# Nanobody mutants against a Flavobacterium terrae sorting-domain protein

The target was the Por secretion system C-terminal sorting domain-containing protein from Flavobacterium terrae.

Target sequence: MDTVTFSYNTLSTSQNQIAGLKLYPNPVKEVLHIESNNTSEKSIELFNVLGKSVYKGKTINNSVNLSNVNKGVYVVKITEEEKTVTRKIVIN

Starting nanobody (VHH), numbered sequentially along the chain: EVKLVESGGGLVQPGGSLRLSCAASGSISGAVLMGWYRQTPGKQRDLVADIFISGKADYGDSVKGRFTISRDNTKNTVYLQMNSLKPEDTAVYYCYGLWLSEGDYWGQGTQVTVSS

A model of the two together, with the target as the first chain:
């Protein structure tokens, strides 16, 4: 008795918990722009790949200045109105 | 391509416990970050917990003290131990993983229902 187990990924594209969220540029040199459909202030935290926090701040004019963060790949957590999303960015 | 497969969801009474598992396949390296989000109908996904490859974990405020995230890096598997479950924990739980070279991936979701 053969069982064919096939599941298609049905993950909803609405998994973006901050509507209209855009982070640019990526890669970024100094200033990361963080925009969404809501104009509320956003909290931003960057973590290196080991989970150490290397930057924490809030947006000013929809942006954060990352000029003091070393080049590399980072995990970014963005919080708006108690909703947090995770992204990958590259600083070069 | 990475695939994430969740298991362990189900129906449980308030105050009960469940343990979710999520195994990653198709990657030559471990995920930098693995974790769990949850979603109720008509709402966005909320972070439940995540854990870096180093073991550094973080939790959403509503689950601190009740849920514990852990990972087995040799199996590329993340676990969520859910204790003292409440009806408000009812949701579809999605596994999430982030790899440096492959990017991020989501599982299919597993339903957790907390109801008497």
């Amino acid at each position: 008795m053969d069982t064919v187990t096939f599941s298609y990924n049905t993950l909803s594209t609405s998994q973006n918990q901050i509507a209209g969220l855009k982070l640019y540029p990526n890669p970024v040199k100094e200033v990361l722009h963080i925009e969404s459909n809501n104009t509320s202030e956003k909290s931003i935290e960057l973590f290196n790949v080991l989970g150490k926090s290397v930057y924490k701040g809030k947006t000013i004019n929809n942006s954060v200045n990352l000029s003091n963060v070393n080049k590399g790949v980072y995990v970014v957590k963005i919080t708006e109105e108690e909703k947090t999303v995770t992204r990958k960015i590259v600083i070069n | 391509e990475v695939k994430l497969v969740e298991s362990g969801g189900g129906l449980v009474q308030p105050g009960g416990s469940l343990r979710l598992s999520c195994a990653a396949s198709g990657s030559i390296s471990g995920a930098v970050l693995m974790g769990w989000y949850r979603q109720t109908p008509g709402k966005q996904r909320d972070l439940v917990a995540d854990i870096f490859i180093s073991g550094k974990a973080d939790y959403g405020d509503s689950v601190k003290g009740r849920f514990t995230i852990s990972r087995d890096n040799t199996k590329n598997t993340v676990y969520l131990q859910m204790n003292s479950l409440k009806p408000e924990d009812t949701a579809v739980y999605y596994c999430y993983g982030l790899w440096l070279s492959e990017g991020d991936y989501w599982g299919q979701g597993t339903q957790v229902t907390v109801s008497s």

All structures and binding outcomes here were predicted from models of the interface, not measured.

## 1. L98Y

In the starting design, which served as the first reference, CDR3 residue L98 rested against V75 on a target strand. Replacing it with tyrosine was disfavored by the calculation. The mutant could not be placed reliably on the target, so the cause was uncertain, although a larger, hydroxyl-bearing ring may have fitted poorly in this setting.

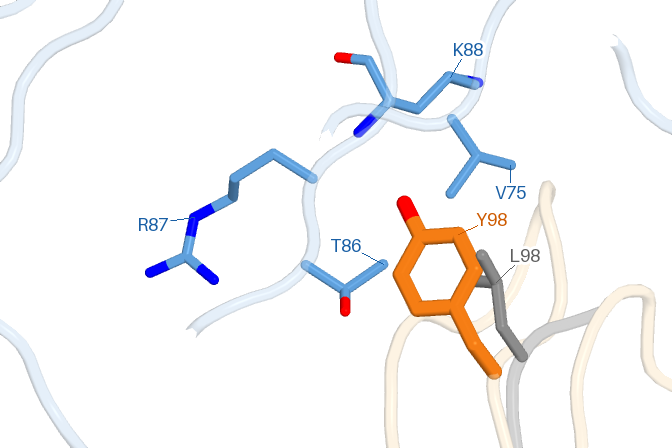
L98Y near target V75, T86, R87 and K88, with the old side chain in gray, the new one in orange and target residues in blue. These views use one predicted model apiece and draw its polar contacts as dashes; some don't hold up in repeat predictions, and the text doesn't count them.

## 2. V32I, F52V, L98F

Three hydrophobic binder residues changed together. V32 in CDR1 had touched target V49, F52 in CDR2 had covered target F47, L50, G51 and V75, and L98 had met target V75. Predicted affinity increased, and this mutant became the reference.

The nanobody settled into a different position. I32 reached target V49 and V75, the smaller V52 kept only F47 and G51, and F98 spread across V75, T86, R87 and K88. Binder L33 and L47 gained contacts with target K77 and T84, respectively, and binder Y37 hydrogen-bonded to the T84 backbone. Binder S54 lost its hold on target L50. Moving bulk from CDR2 to CDR1 and CDR3 may have seated the binder better on the target strands, but no single mutation could be credited.

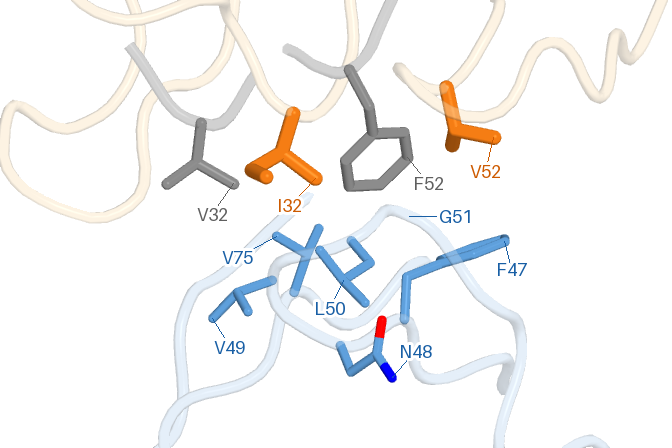
F52V and V32I with target F47, N48, V49, L50, G51 and V75.

## 3. F98I

The ring of binder F98 lay across target V75, T86, R87 and K88. With isoleucine in its place, the mutant underperformed in silico by a wide margin, and no dependable binding mode emerged. A shorter, branched side chain probably could not cover the same stretch of strand, suggesting that hydrophobicity alone was insufficient here.

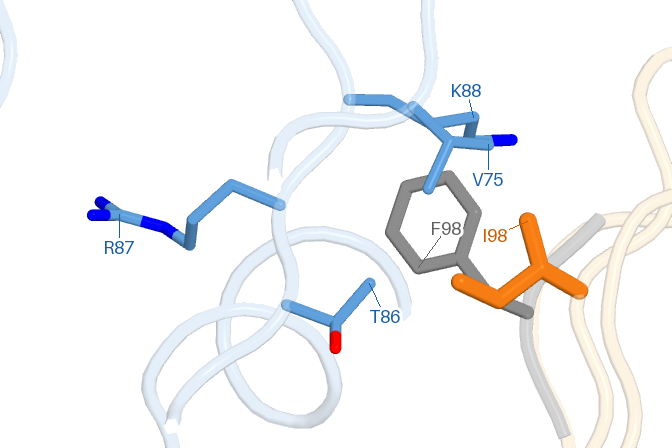
F98I with target V75, T86, R87 and K88.

## 4. K56L

Binder K56, in CDR2, formed a salt bridge with target E45 while lying near the target's own K56, a like charge. Leucine was predicted to be strongly deleterious. The model gave no trustworthy complex, but the salt bridge was presumably worth more than any relief from the neighboring positive charge.

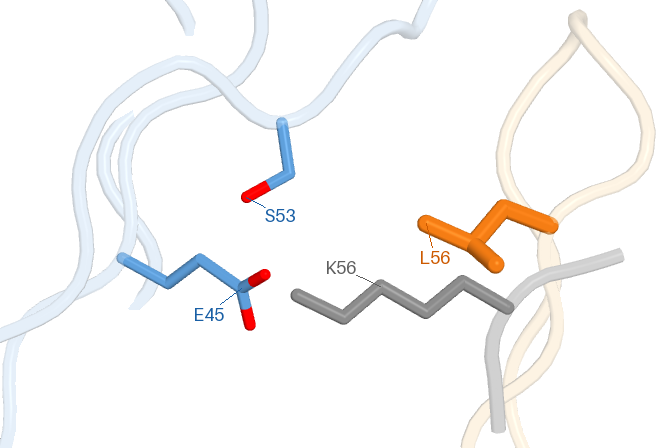
Binder K56L with target E45 and S53.

## 5. V52T

Binder V52 sat against target F47 and G51, and threonine replaced one of its methyl groups with a hydroxyl. Predicted affinity decreased. T52 touched the same residues, although the binder moved somewhat. The contacts alone did not explain the loss; a polar group may have been less suitable beside the target's phenyl ring.

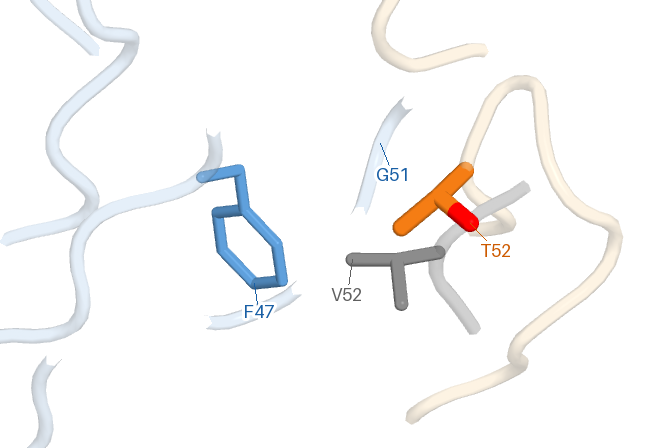
V52T with target F47 and G51.

## 6. K56L, F98M, D104E

This mutant altered binder K56, the partner of target E45, along with F98 on the target's V75 and T86–K88 patch and D104, a CDR3 residue with no persistent contact. The calculation heavily disfavored it.

L56 only grazed target F47, M98 retained V75, T86 and R87 but missed K88, and E104 brushed T13 and T86. Since K56L alone had been very costly, the missing salt bridge could have accounted for the result, leaving the other two mutations unresolved.

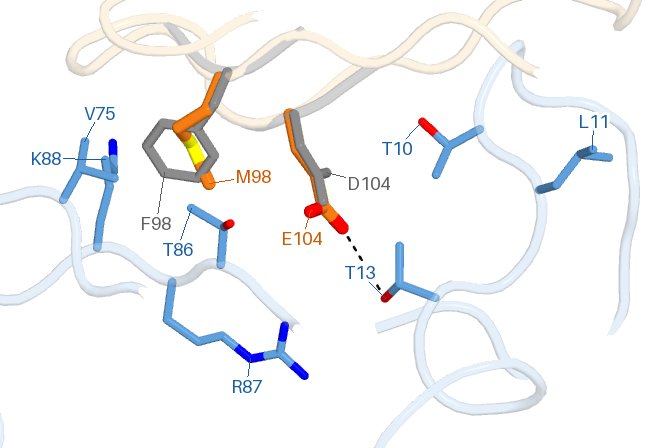
F98M and D104E with target T10, L11, T13, V75, T86, R87 and K88.

## 7. K56R, F98Q, Y105I

Binder K56 paired with target E45, F98 covered target V75 and T86–K88, and Y105 in CDR3 had no regular partner. The triple mutant underperformed the reference in silico.

R56 preserved the salt bridge and touched target F47, but approached the positive K77. Q98 kept only V75, and I105 remained unengaged. As the binder repositioned, its L100 traded side-chain contacts with target V75 and K88 for V73, its Y37 met target Q17, and its D58 neared the like-charged target E45. Reduced coverage at position 98 was a plausible cause, though it was not isolated.

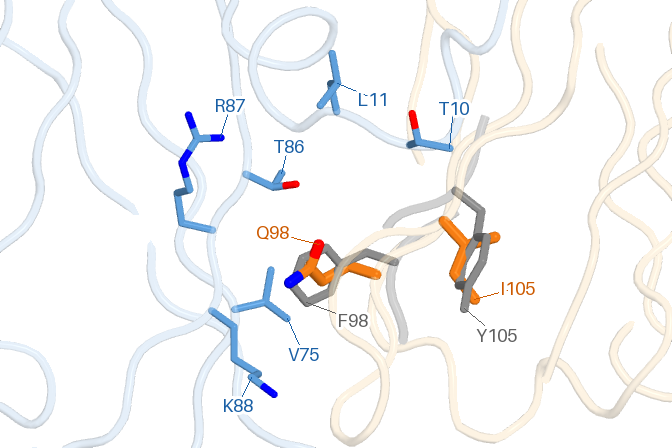
F98Q and Y105I with target T10, L11, V75, T86, R87 and K88.

## 8. I32V, F98E, D104M

Binder I32 touched target V49 and V75, F98 shared V75 and extended over T86–K88, and D104 made no lasting contact. Predicted affinity fell sharply with the three substitutions, and the complex could not be modeled with confidence. Shortening residue 32 while putting a charge at 98 may have stripped hydrophobic cover from target V75, whatever attraction glutamate had for the nearby basic residues.

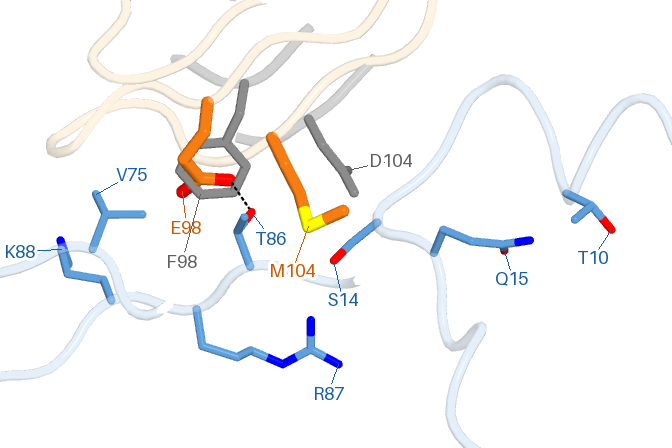
F98E and D104M with target T10, S14, Q15, V75, T86, R87 and K88.

## 9. D58E, F98Y, Y105Q

In CDR2, binder D58 formed a salt bridge with target K77. It was mutated together with F98, on target V75 and T86–K88, and the unengaged Y105. The combination was predicted to be deleterious.

The longer E58 bridged to target K56 and K77 but came near the negative E45. Y98 contacted target V75 and T86 and hydrogen-bonded to the K88 backbone, while Q105 found no partner. In the altered arrangement, binder L100 gained target V73 and binder Y96 lost target T86. The added polar interactions may not have repaid the lost packing and charge repulsion.

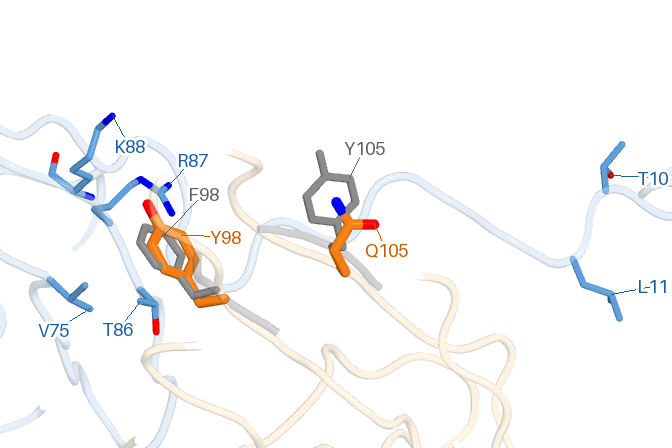
F98Y and Y105Q with target T10, L11, V75, T86, R87 and K88.

## 10. D50S

Binder D50 in CDR2 was the other salt-bridge partner of target K77. Serine here was strongly disfavored by the calculation, which found no convincing placement. A short, neutral side chain could not replace the ion pair, and binder D58 apparently did not suffice alone.

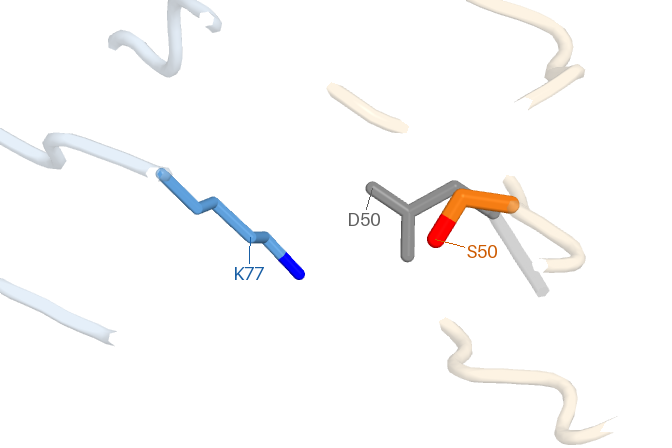
D50S with target K77.

## 11. I32P, F98I, Y105W

The mutations fell on binder I32, against target V49 and V75; F98, against target V75 and T86–K88; and Y105, without a stable contact. This mutant greatly underperformed in silico and lacked a well-defined binding mode. F98I had already been very costly by itself, so any further effect of proline on the CDR1 backbone, or of tryptophan at 105, could not be judged.

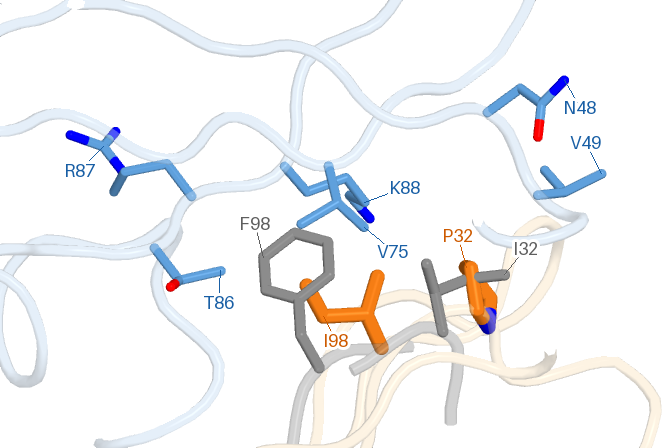
F98I and I32P with target N48, V49, V75, T86, R87 and K88.

## 12. K56R, D58N, Y96L

Binder K56 and D58 formed salt bridges with target E45 and K77, respectively, while Y96 in CDR3 leaned on target T86. Predicted affinity dropped steeply, and the binder's position was unresolved. Arginine had maintained the E45 bridge in mutant 7, making the neutralized D58 or the missing ring at 96 likelier causes, though the effects could not be separated.

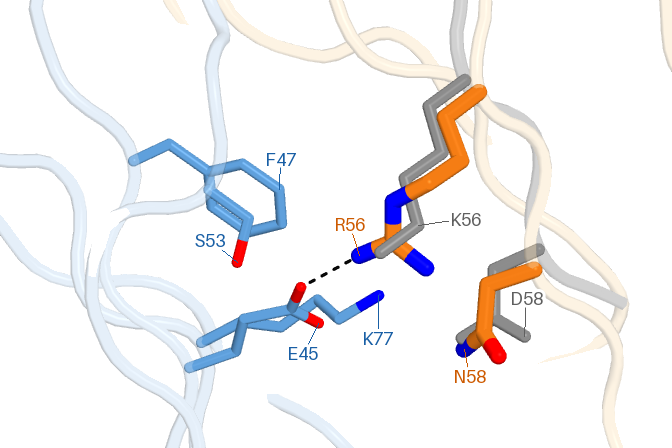
Binder K56R and D58N with target E45, F47, S53 and K77.

## 13. L100I

Binder L100 in CDR3 contacted target V49, V75 and K88, and also made a backbone hydrogen bond with K88. The isoleucine mutant outperformed the reference in silico and replaced it.

I100 kept target V49 and the hydrogen bond, while exchanging the V75 and K88 side-chain contacts for V73. Its branched shape may have fitted better between the valines or favored an extended backbone. Reaching V73 was probably not the whole explanation, since leucine had also done so in the starting design and in mutants 7 and 9.

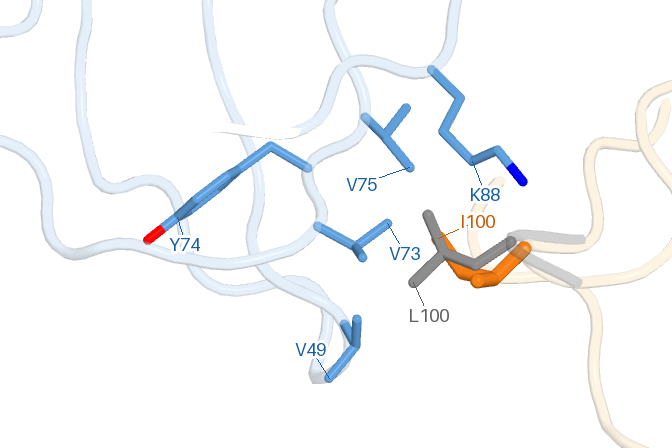
L100I with target V49, V73, Y74, V75 and K88.

## 14. I100D

In the new reference, binder I100 lay against target V49 and V73, with its backbone bonded to K88. Aspartate was predicted to be highly deleterious and yielded no reliable complex. Placing a carboxylate against the valines probably carried a desolvation cost that the nearby lysine could not offset.

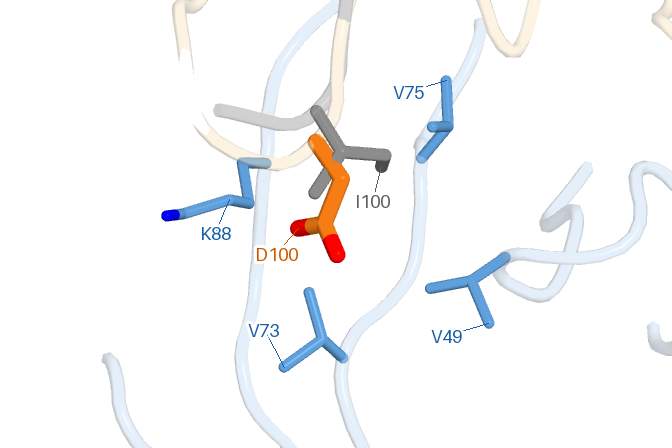
I100D with target V49, V73, V75 and K88.

## 15. L33T

Binder L33 in CDR1 rested against target K77, the lysine held by binder D50 and D58. Threonine lowered predicted affinity substantially, leaving the docking uncertain. Leucine may have supported the lysine's aliphatic stem in a way that a shorter, more polar residue could not.

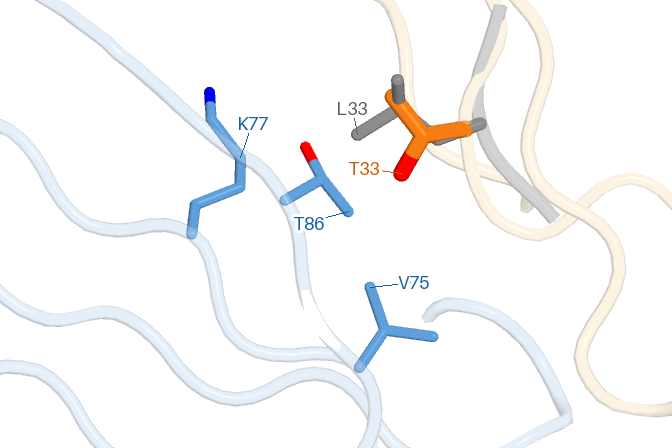
L33T overlaid on the reference pose, with target V75, K77 and T86.

## 16. Y96F

Binder Y96 contacted target T86, and phenylalanine removed only its hydroxyl. The calculation disfavored this mutant strongly and produced no credible placement. The known contacts did not explain so large a loss, as no hydrogen bond from Y96 to the target had been identified.

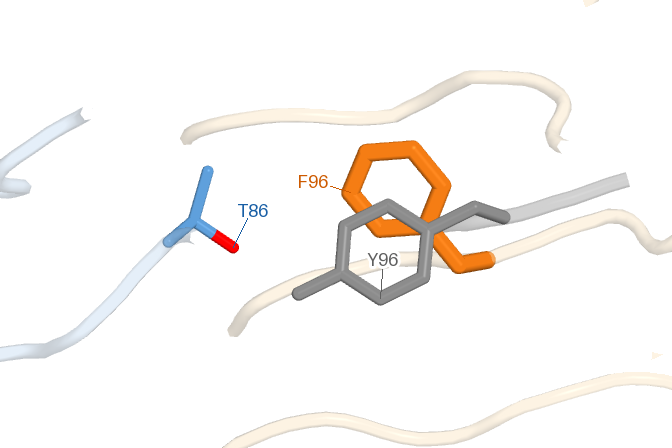
Y96F with target T86.

## 17. K56H

Binder K56, still paired with target E45 and close to target K56, was changed to histidine. The mutant performed far below the reference in silico. H56 touched target F47 but made no salt bridge, and binder D58 came near the like-charged target E45. As with leucine, losing the positive charge was the likely cause, since histidine is mostly uncharged at neutral pH.

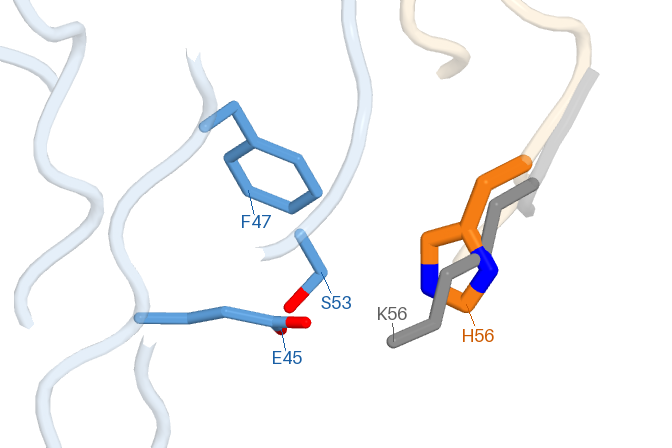
Binder K56H with target E45, F47 and S53.

## Final design and target preferences

The best design was mutant 13, carrying V32I, F52V, L98F and L100I. It far outperformed the starting nanobody in silico, although its modeled interface was only moderately confident.

Final sequence: EVKLVESGGGLVQPGGSLRLSCAASGSISGAILMGWYRQTPGKQRDLVADIVISGKADYGDSVKGRFTISRDNTKNTVYLQMNSLKPEDTAVYYCYGFWISEGDYWGQGTQVTVSS

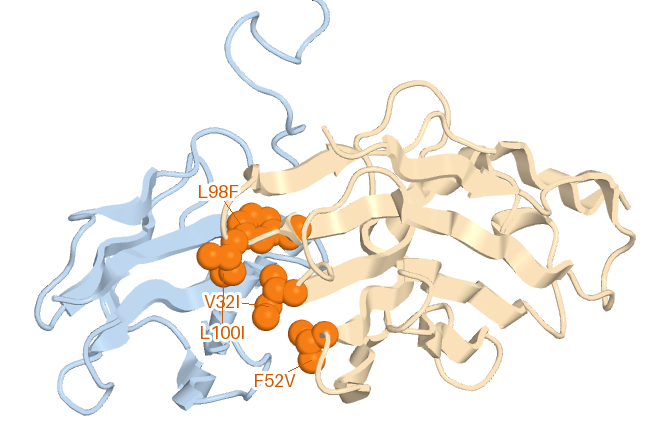
The final complex, with the target in pale blue, the binder in pale orange and side chains that differ from the start as orange spheres.

The predictions favored hydrophobic cover over target V49, V73 and V75, provided by binder I32, F98 and I100. Phenylalanine at 98 also spanned target T86–K88, and isoleucine at 100 retained the backbone bond to K88. Beside target F47, binder position 52 did better with valine than threonine. The support for I32, and for V52 over the original phenylalanine, came from combined mutations.

The calculation also favored complementary charges: a positive side chain at binder 56 for target E45, and aspartates at 50 and 58 for target K77, although 58 was never mutated alone. Binder L33 against that lysine and Y96 against target T86 were best retained. Framework residues 37 and 44–47 added modeled contacts but went untested, and binder 104 and 105 had no steady contacts.

The changes to avoid, according to the predictions, were neutralizing binder 50 or 56, putting an acid at 100, replacing the ring at 98 with isoleucine, and making the seemingly modest substitutions L33T, V52T or Y96F.